Q: What is the target?

A: It is subunit 6 of the cytochrome b-c1 complex from green plants, or possibly one domain of it. The binder is an antibody Fv.

Q: The target sequence is: MADEEPVDQKKLLESICQSNCAKPRNGYEECVKRISGDDTGTMHCTGQYFDYLACIDKCVAPKLFGKLK

The starting Fv is: VH: QVQLVQSGAEVKKPGASVKVSCKASGYTFTSFIMHWVRQAPGQGLEWMGYIYPYDGTTKYNEKFKGKATMTSDTSASTAYMELSSLRSDDTAVYYCARSDRSSPASMAYWGQGTTVTVSS VL: DIVMTQSPSTLSASVGDRVTITCKASQSFLLFRAWYQQKPGKAPKLLISDTSKLQSGVPSRFSGSGSGTEFTLTISSLQPDDFATYFCQQSLVSPITFGQGTKLEIK

In silico complex, binder last:
């Protein structure tokens, strides 16, 4: 049988994983707001981005299934 | 003020290795992701992966796993990429690029590029 | 992998023209879209990040917009310095992918 769906499974996973990762997402978005207007250019959101990305990766990878390693 | 200076051009034979360096200045080296991107002659841009010098975390484009090894030396503010088992289709310009401060998947500052030529 | 398709592949235009380059992603997945300019023999230069955020030092005639699977770069009044190749880029998640490029040429 088909192992892909007519419904966009990635789009559904994106919605689920964004919900599951709301806390680090908010932390990243607040950081972006906080550093807007920084004239020095030294402030950054790299750590907050990694926290959010790590959450998304943990959520997305197992649920995609693919050839799950 | 942010500056990335890469090592010079390399000519290699198939099967050899090459290590490209990217010396950073004008910012806190450990605070930003360093991406590596290649561009074969007449071709577009191809993302190879990144290193986060803060903790050494790497992420590779699956295409380059086993081919590329990304490292950094925080005391020298220098990122490195080693390419192994070179083939003629590895001929390209290789760039290092520092992440944008708010959008780390975007590449705000680029090195001048290092041409690696692989020929018999 | 998300495939990025730019259109047009080549664009001929005159100084003063308004030009638009479109990038279409094969799927919509999280929102870090960017545009780069590259001149021959030079490294790419980031123009726009986060779909529409203009980078410091980039002229205001450049703008970005878009949603879903489609986003655009617009140059409101083309200048001689703008003749270059333009690449779109997307992805929060690996692998980062670039469009194939649009060469903007003088007519």

Where is the site?

A: It covers helical residues, including E14, R25, Y28, Y49 and F50, and a loop around D38 to C45. Target residues have no prefix, H: and L: mark the binder's heavy and light chains, and numbering is sequential along each chain. All structures and binding effects here are computed predictions, not experimental findings.

Q: The first round makes the substitution L:P95S. What happens?

A: This CDR-L3 proline has no lasting contact with the target. With serine, predicted affinity rises, and the variant becomes the baseline, the best design so far, on which further substitutions are made. Serine makes no lasting contact either, but nearby L:V93 now rests against I56, so removing proline may let the loop settle differently.

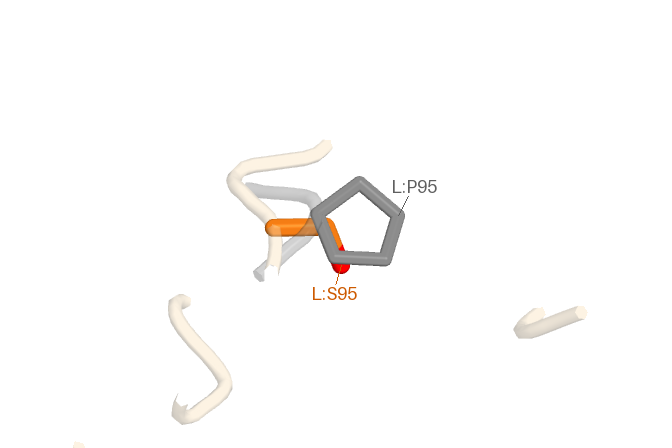
L:P95S, with the old side chain gray and the new one orange; target residues, blue in close-ups, are too distant to appear. The close-ups each come from a single predicted structure, whose polar contacts are dashed; the discussion ignores those that don't recur across predictions.

Q: What about H:S31G with L:F32L?

A: H:S31 in CDR-H1 lies against H44, and its backbone hydrogen-bonds to H44 and T46. L:F32 in CDR-L1 contacts Y28 and Y49. The pair ranks about level with the baseline and is not kept. Glycine retains the backbone bonds, while leucine only grazes the tyrosines. New contacts elsewhere, including H:P104 with Y28, may offset the lost packing.

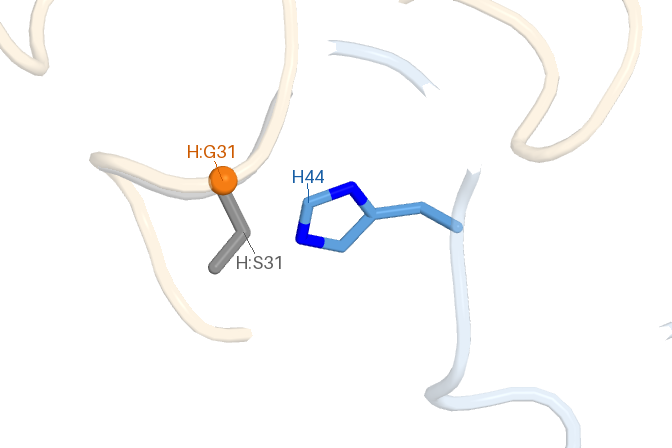
H:S31G beside H44, with the old binder laid onto the new pose.

Q: And L:L31V with L:V93L?

A: L:L31 brushes L53 and I56, while L:V93 sits against I56 and D57. Predicted affinity is little changed, so the baseline stands. L:V31 has no stable contact, L:L93 keeps I56, and L:F29 gains Q18. Resizing these hydrophobic side chains together seems merely to trade contacts.

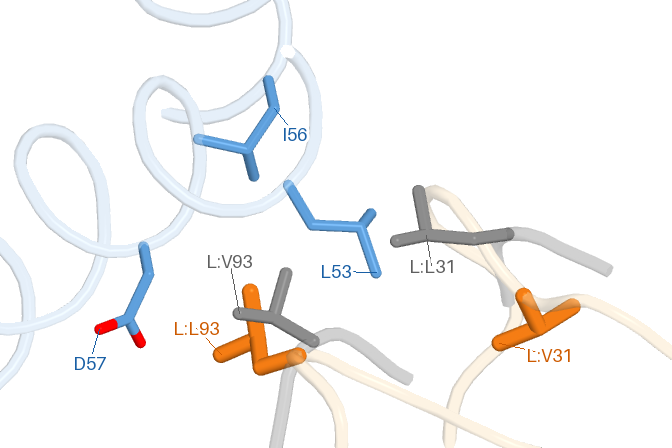
L:V93L and L:L31V with L53, I56 and D57.

Q: What does H:S103G do?

A: This CDR-H3 serine only skims Y28. The variant is predicted to bind worse. Glycine skims Y28 too, so contacts do not explain the result, though extra loop flexibility might.

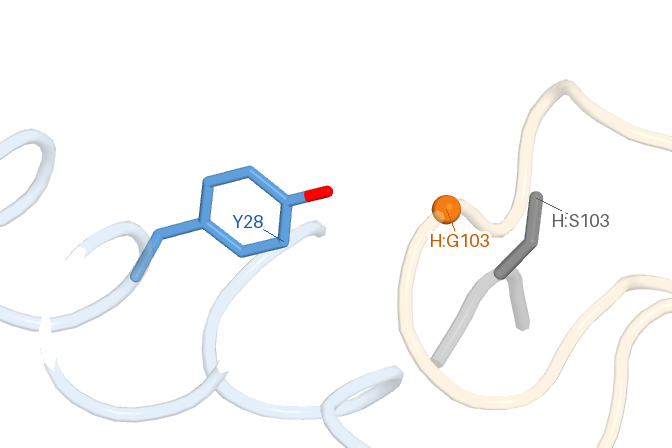
H:S103G near Y28.

Q: How do H:S99D and L:S91V fare together?

A: H:S99 has no persistent target contact, and L:S91 lightly touches Y49. The pair underperforms in silico. Aspartate just reaches T46 and valine still grazes Y49, while H:R101 and L:F29 gain packing. The contacts offer no clear cause, and neither substitution can be singled out.

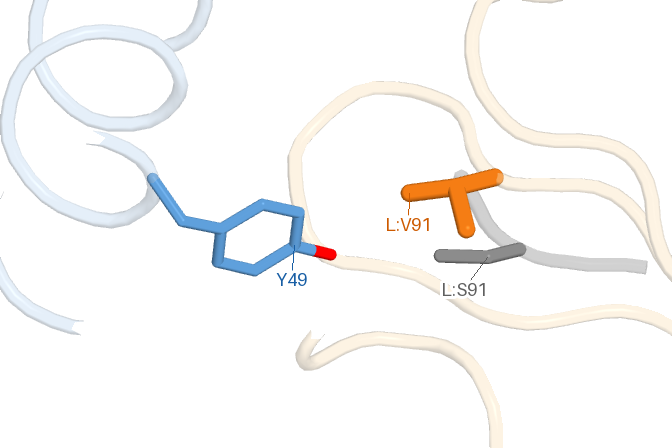
L:S91V near Y49.

Q: What about H:R101W with L:V93E?

A: H:R101 in CDR-H3 forms a salt bridge with D38, hydrogen-bonds to the backbones of I35 and M43, and lies against I35, G41 and H44. Its own backbone bonds to that of C45. L:V93 contacts I56 and D57. Predicted affinity falls sharply. The binder cannot be placed reliably, so its new contacts are unknown. Losing arginine's polar network and putting a negative charge near D57 could both contribute.

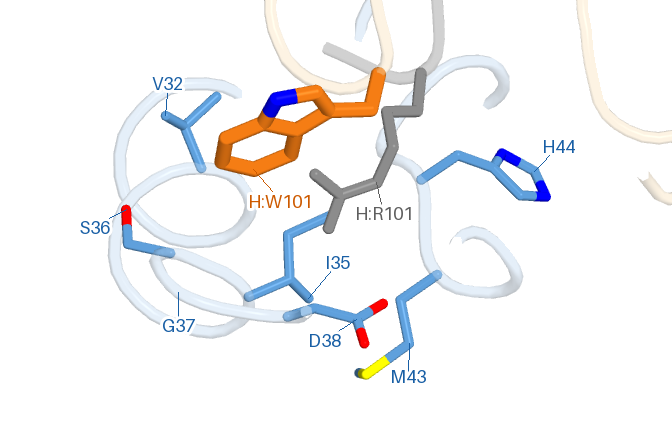
H:R101W with V32, I35, D38, M43 and H44.

Q: And L:F29E?

A: This CDR-L1 phenylalanine rests on K10 and E14. The variant ranks about the same and is not carried forward. Glutamate makes only glancing contact with E14, suggesting that the ring's packing contributes little in this baseline.

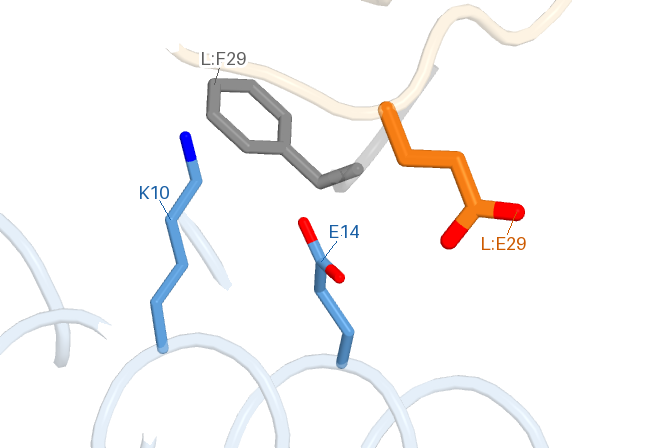
L:F29E beside K10 and E14.

Q: What happens with H:R101Y alone?

A: The arginine engages D38 and the surrounding target backbone, as before. Predicted affinity decreases. Tyrosine leans on I35 and D38 and preserves the backbone bond to C45, but the salt bridge and side-chain hydrogen bonds disappear. Bulk apparently cannot replace a positive group that donates hydrogen bonds in several directions.

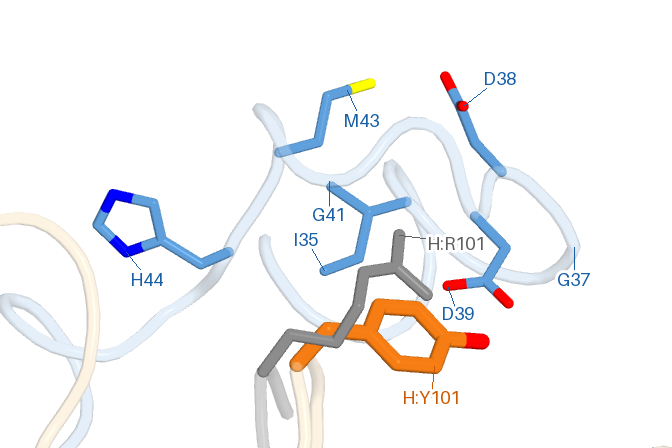
H:R101Y with I35, D38, G41, M43 and H44.

Q: And H:R101M with H:P104E?

A: Alongside the arginine's loop contacts, H:P104 sits against Y49. This variant ranks lower. Methionine touches D38 and M43 without polar bonds, and H:S102 loses V32. Glutamate keeps Y49 and hydrogen-bonds to Y28 and T46. Losing arginine probably outweighs those gains, in line with the tyrosine result, although replacing proline may have its own cost.

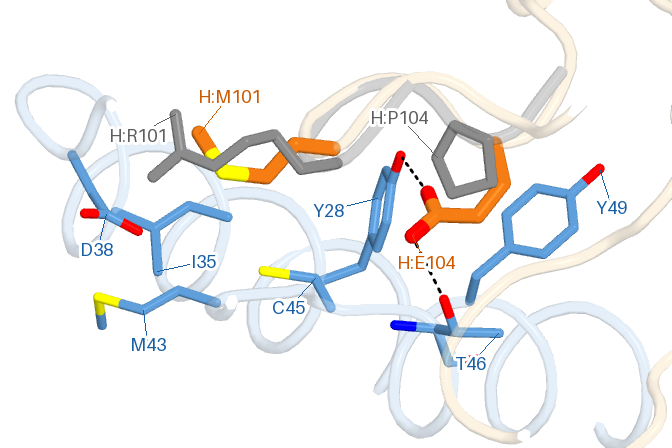
H:R101M and H:P104E with Y28, D38, M43, T46 and Y49, the old binder laid onto the new pose.

Q: What do H:S31D and L:L31D do?

A: H:S31 contacts H44 and bonds through its backbone to H44 and T46, while L:L31 hardly reaches L53 and I56. Predicted affinity increases, and both substitutions enter the baseline. H:D31 keeps the H44 packing and the T46 bond. L:D31 forms a salt bridge with R25, and L:L92 picks up E14. Turning an underused leucine into a charge partner is a plausible cause, but neither substitution is tested alone.

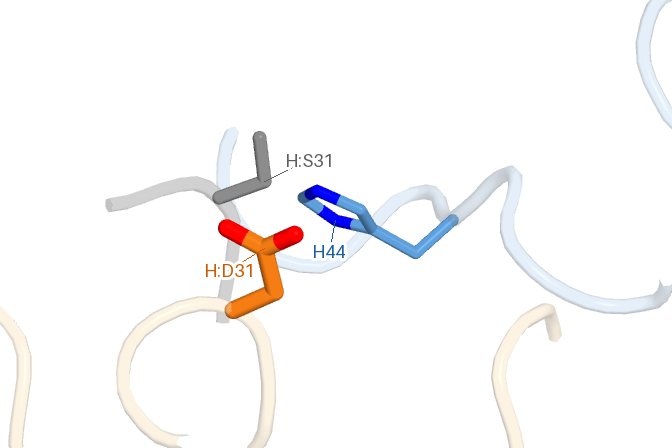
H:S31D beside H44.

Q: How about H:I33T?

A: This CDR-H1 isoleucine nestles against T46, Y49 and F50. The variant is predicted to bind worse. Threonine retains only F50, and is probably too small and polar to cover this largely aromatic patch.

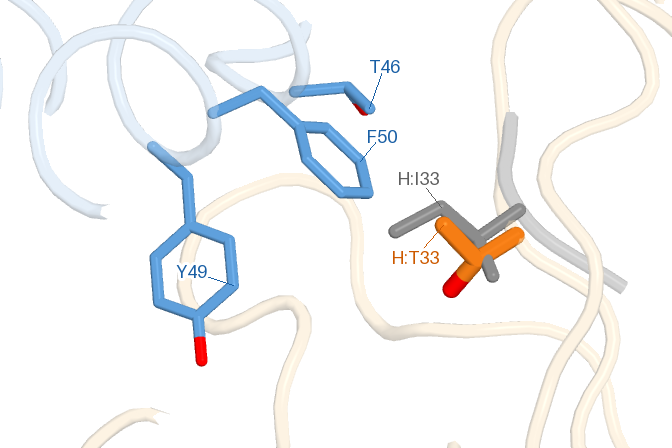
H:I33T with T46, Y49 and F50.

Q: And H:F32M with L:F32Y?

A: H:F32 touches H44, and L:F32 touches Y28 and Y49. Predicted affinity falls. Methionine keeps H44, but tyrosine holds only Y28, and H:R101 loses its hydrogen bond and packing with I35. These losses may explain the drop, though either substitution could be responsible.

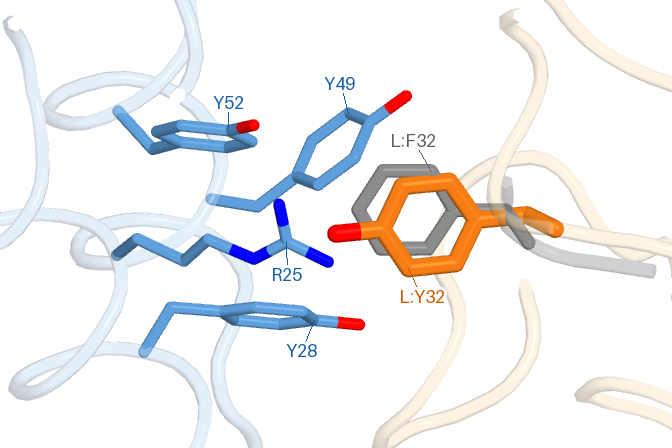
L:F32Y with R25, Y28, Y49 and Y52.

Q: What does L:L92F do?

A: This CDR-L3 leucine contacts only E14. The variant outperforms the baseline in silico and replaces it. Phenylalanine spreads across K11, E14, S15 and Q18. L:D31 gains a hydrogen bond to Q18 and the L:V93 backbone gains one to Y49, while H:I33 loses Y49 and L:S94 loses its bond to E14. The broad ring likely covers more of the helix, where even polar side chains offer carbon surfaces for packing.

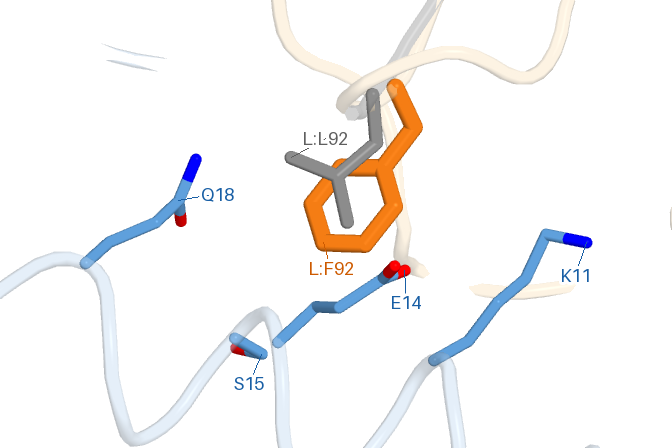
L:L92F with K11, E14, S15 and Q18.

Q: What about H:Y52D?

A: This CDR-H2 tyrosine lies against T46 and F50. The variant ranks far lower. Aspartate scarcely reaches F50. The likely cost is exchanging aromatic packing for a short, charged group beside a hydrophobic surface.

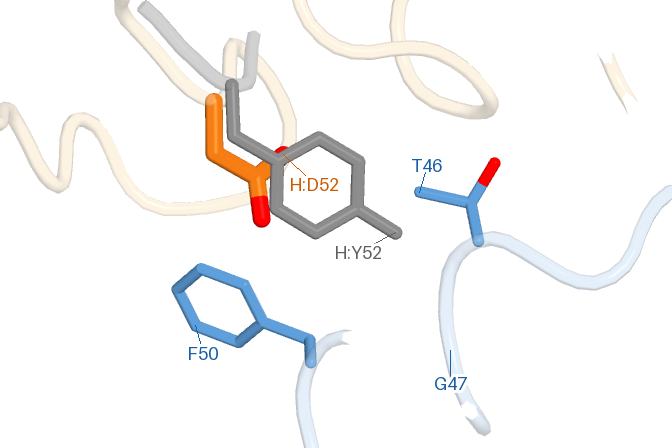
H:Y52D with T46, G47 and F50.

Q: And L:F32L on its own?

A: In this baseline the ring rests on R25 and Y28. Predicted affinity decreases. Leucine contacts Y49 instead, L:D31 loses its bond to Q18, and L:F29 loses V7. The same substitution makes little difference when paired with H:S31G earlier, so the ring may matter more once its neighbour engages R25, or the glycine may mask a cost.

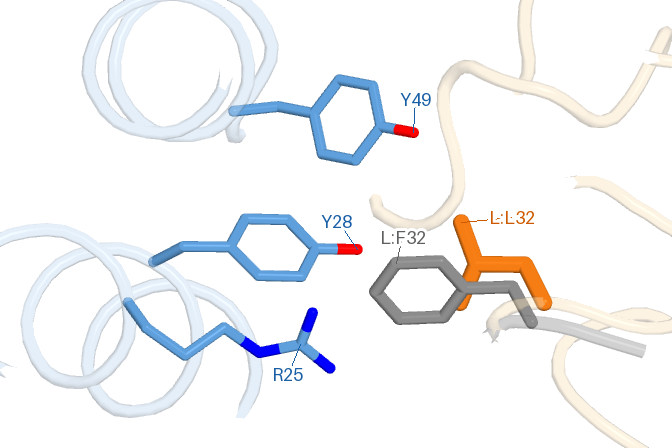
L:F32L with R25, Y28 and Y49.

Q: How does L:V93L fare alone?

A: Valine now contacts E14, L53 and I56, and its backbone bonds to Y49. The variant is predicted to bind much worse. Leucine keeps the packing partners but loses the hydrogen bond, and L:F29 comes away from V7 and L12. Since leucine is tolerated earlier alongside L:L31V, its extra length may be disruptive specifically in the present loop arrangement.

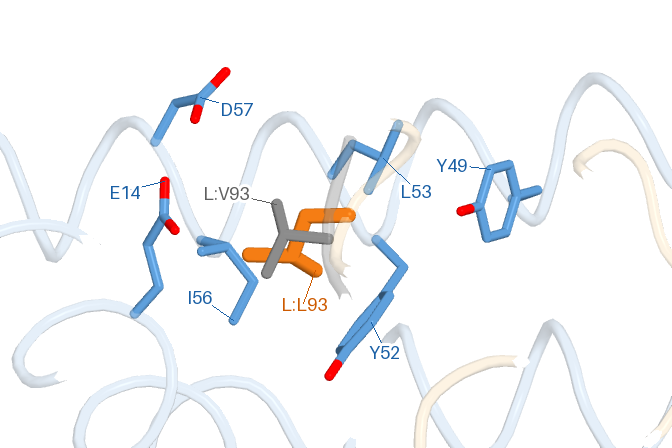
L:V93L with E14, Y49, L53 and I56.

Q: Which design is best overall?

A: The one carrying L:P95S, H:S31D, L:L31D and L:L92F. It ranks far higher than the start, and its interface is predicted with moderate confidence. Its sequence is: VH: QVQLVQSGAEVKKPGASVKVSCKASGYTFTDFIMHWVRQAPGQGLEWMGYIYPYDGTTKYNEKFKGKATMTSDTSASTAYMELSSLRSDDTAVYYCARSDRSSPASMAYWGQGTTVTVSS VL: DIVMTQSPSTLSASVGDRVTITCKASQSFLDFRAWYQQKPGKAPKLLISDTSKLQSGVPSRFSGSGSGTEFTLTISSLQPDDFATYFCQQSFVSSITFGQGTKLEIK

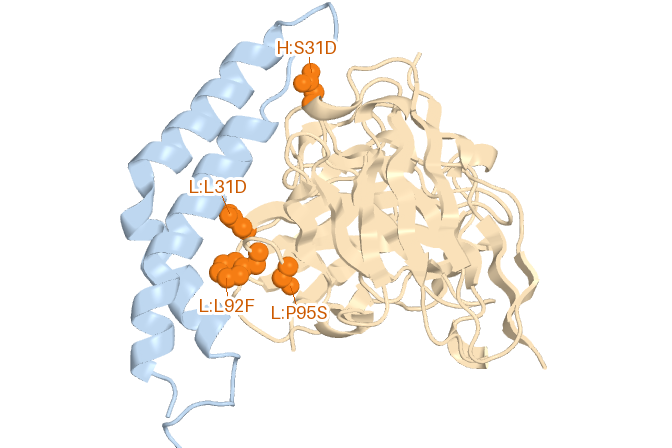
The final complex, with the target pale blue, the binder pale orange and side chains that differ from the start as orange spheres.

Q: What does this target want from a binder?

A: On the heavy chain, the predictions favor H:R101 for D38 and the neighbouring backbone, with hydrophobic H:I33 and aromatic H:Y52 over T46 and F50. On the light chain, they favor aromatic L:F92 along the helix from K11 to Q18, L:F32 against R25 and Y28, compact L:V93 by L53 and I56, and serine over proline at L:95. Acidic L:D31 appears to suit R25, though it is only assessed together with H:D31.

They disfavor replacing H:R101 with uncharged residues, putting small polar groups against F50, and glycine at H:103. In the best design they also disfavor leucine at L:32 or L:93, so a substitution tolerated in one setting needs checking again when its neighbours change.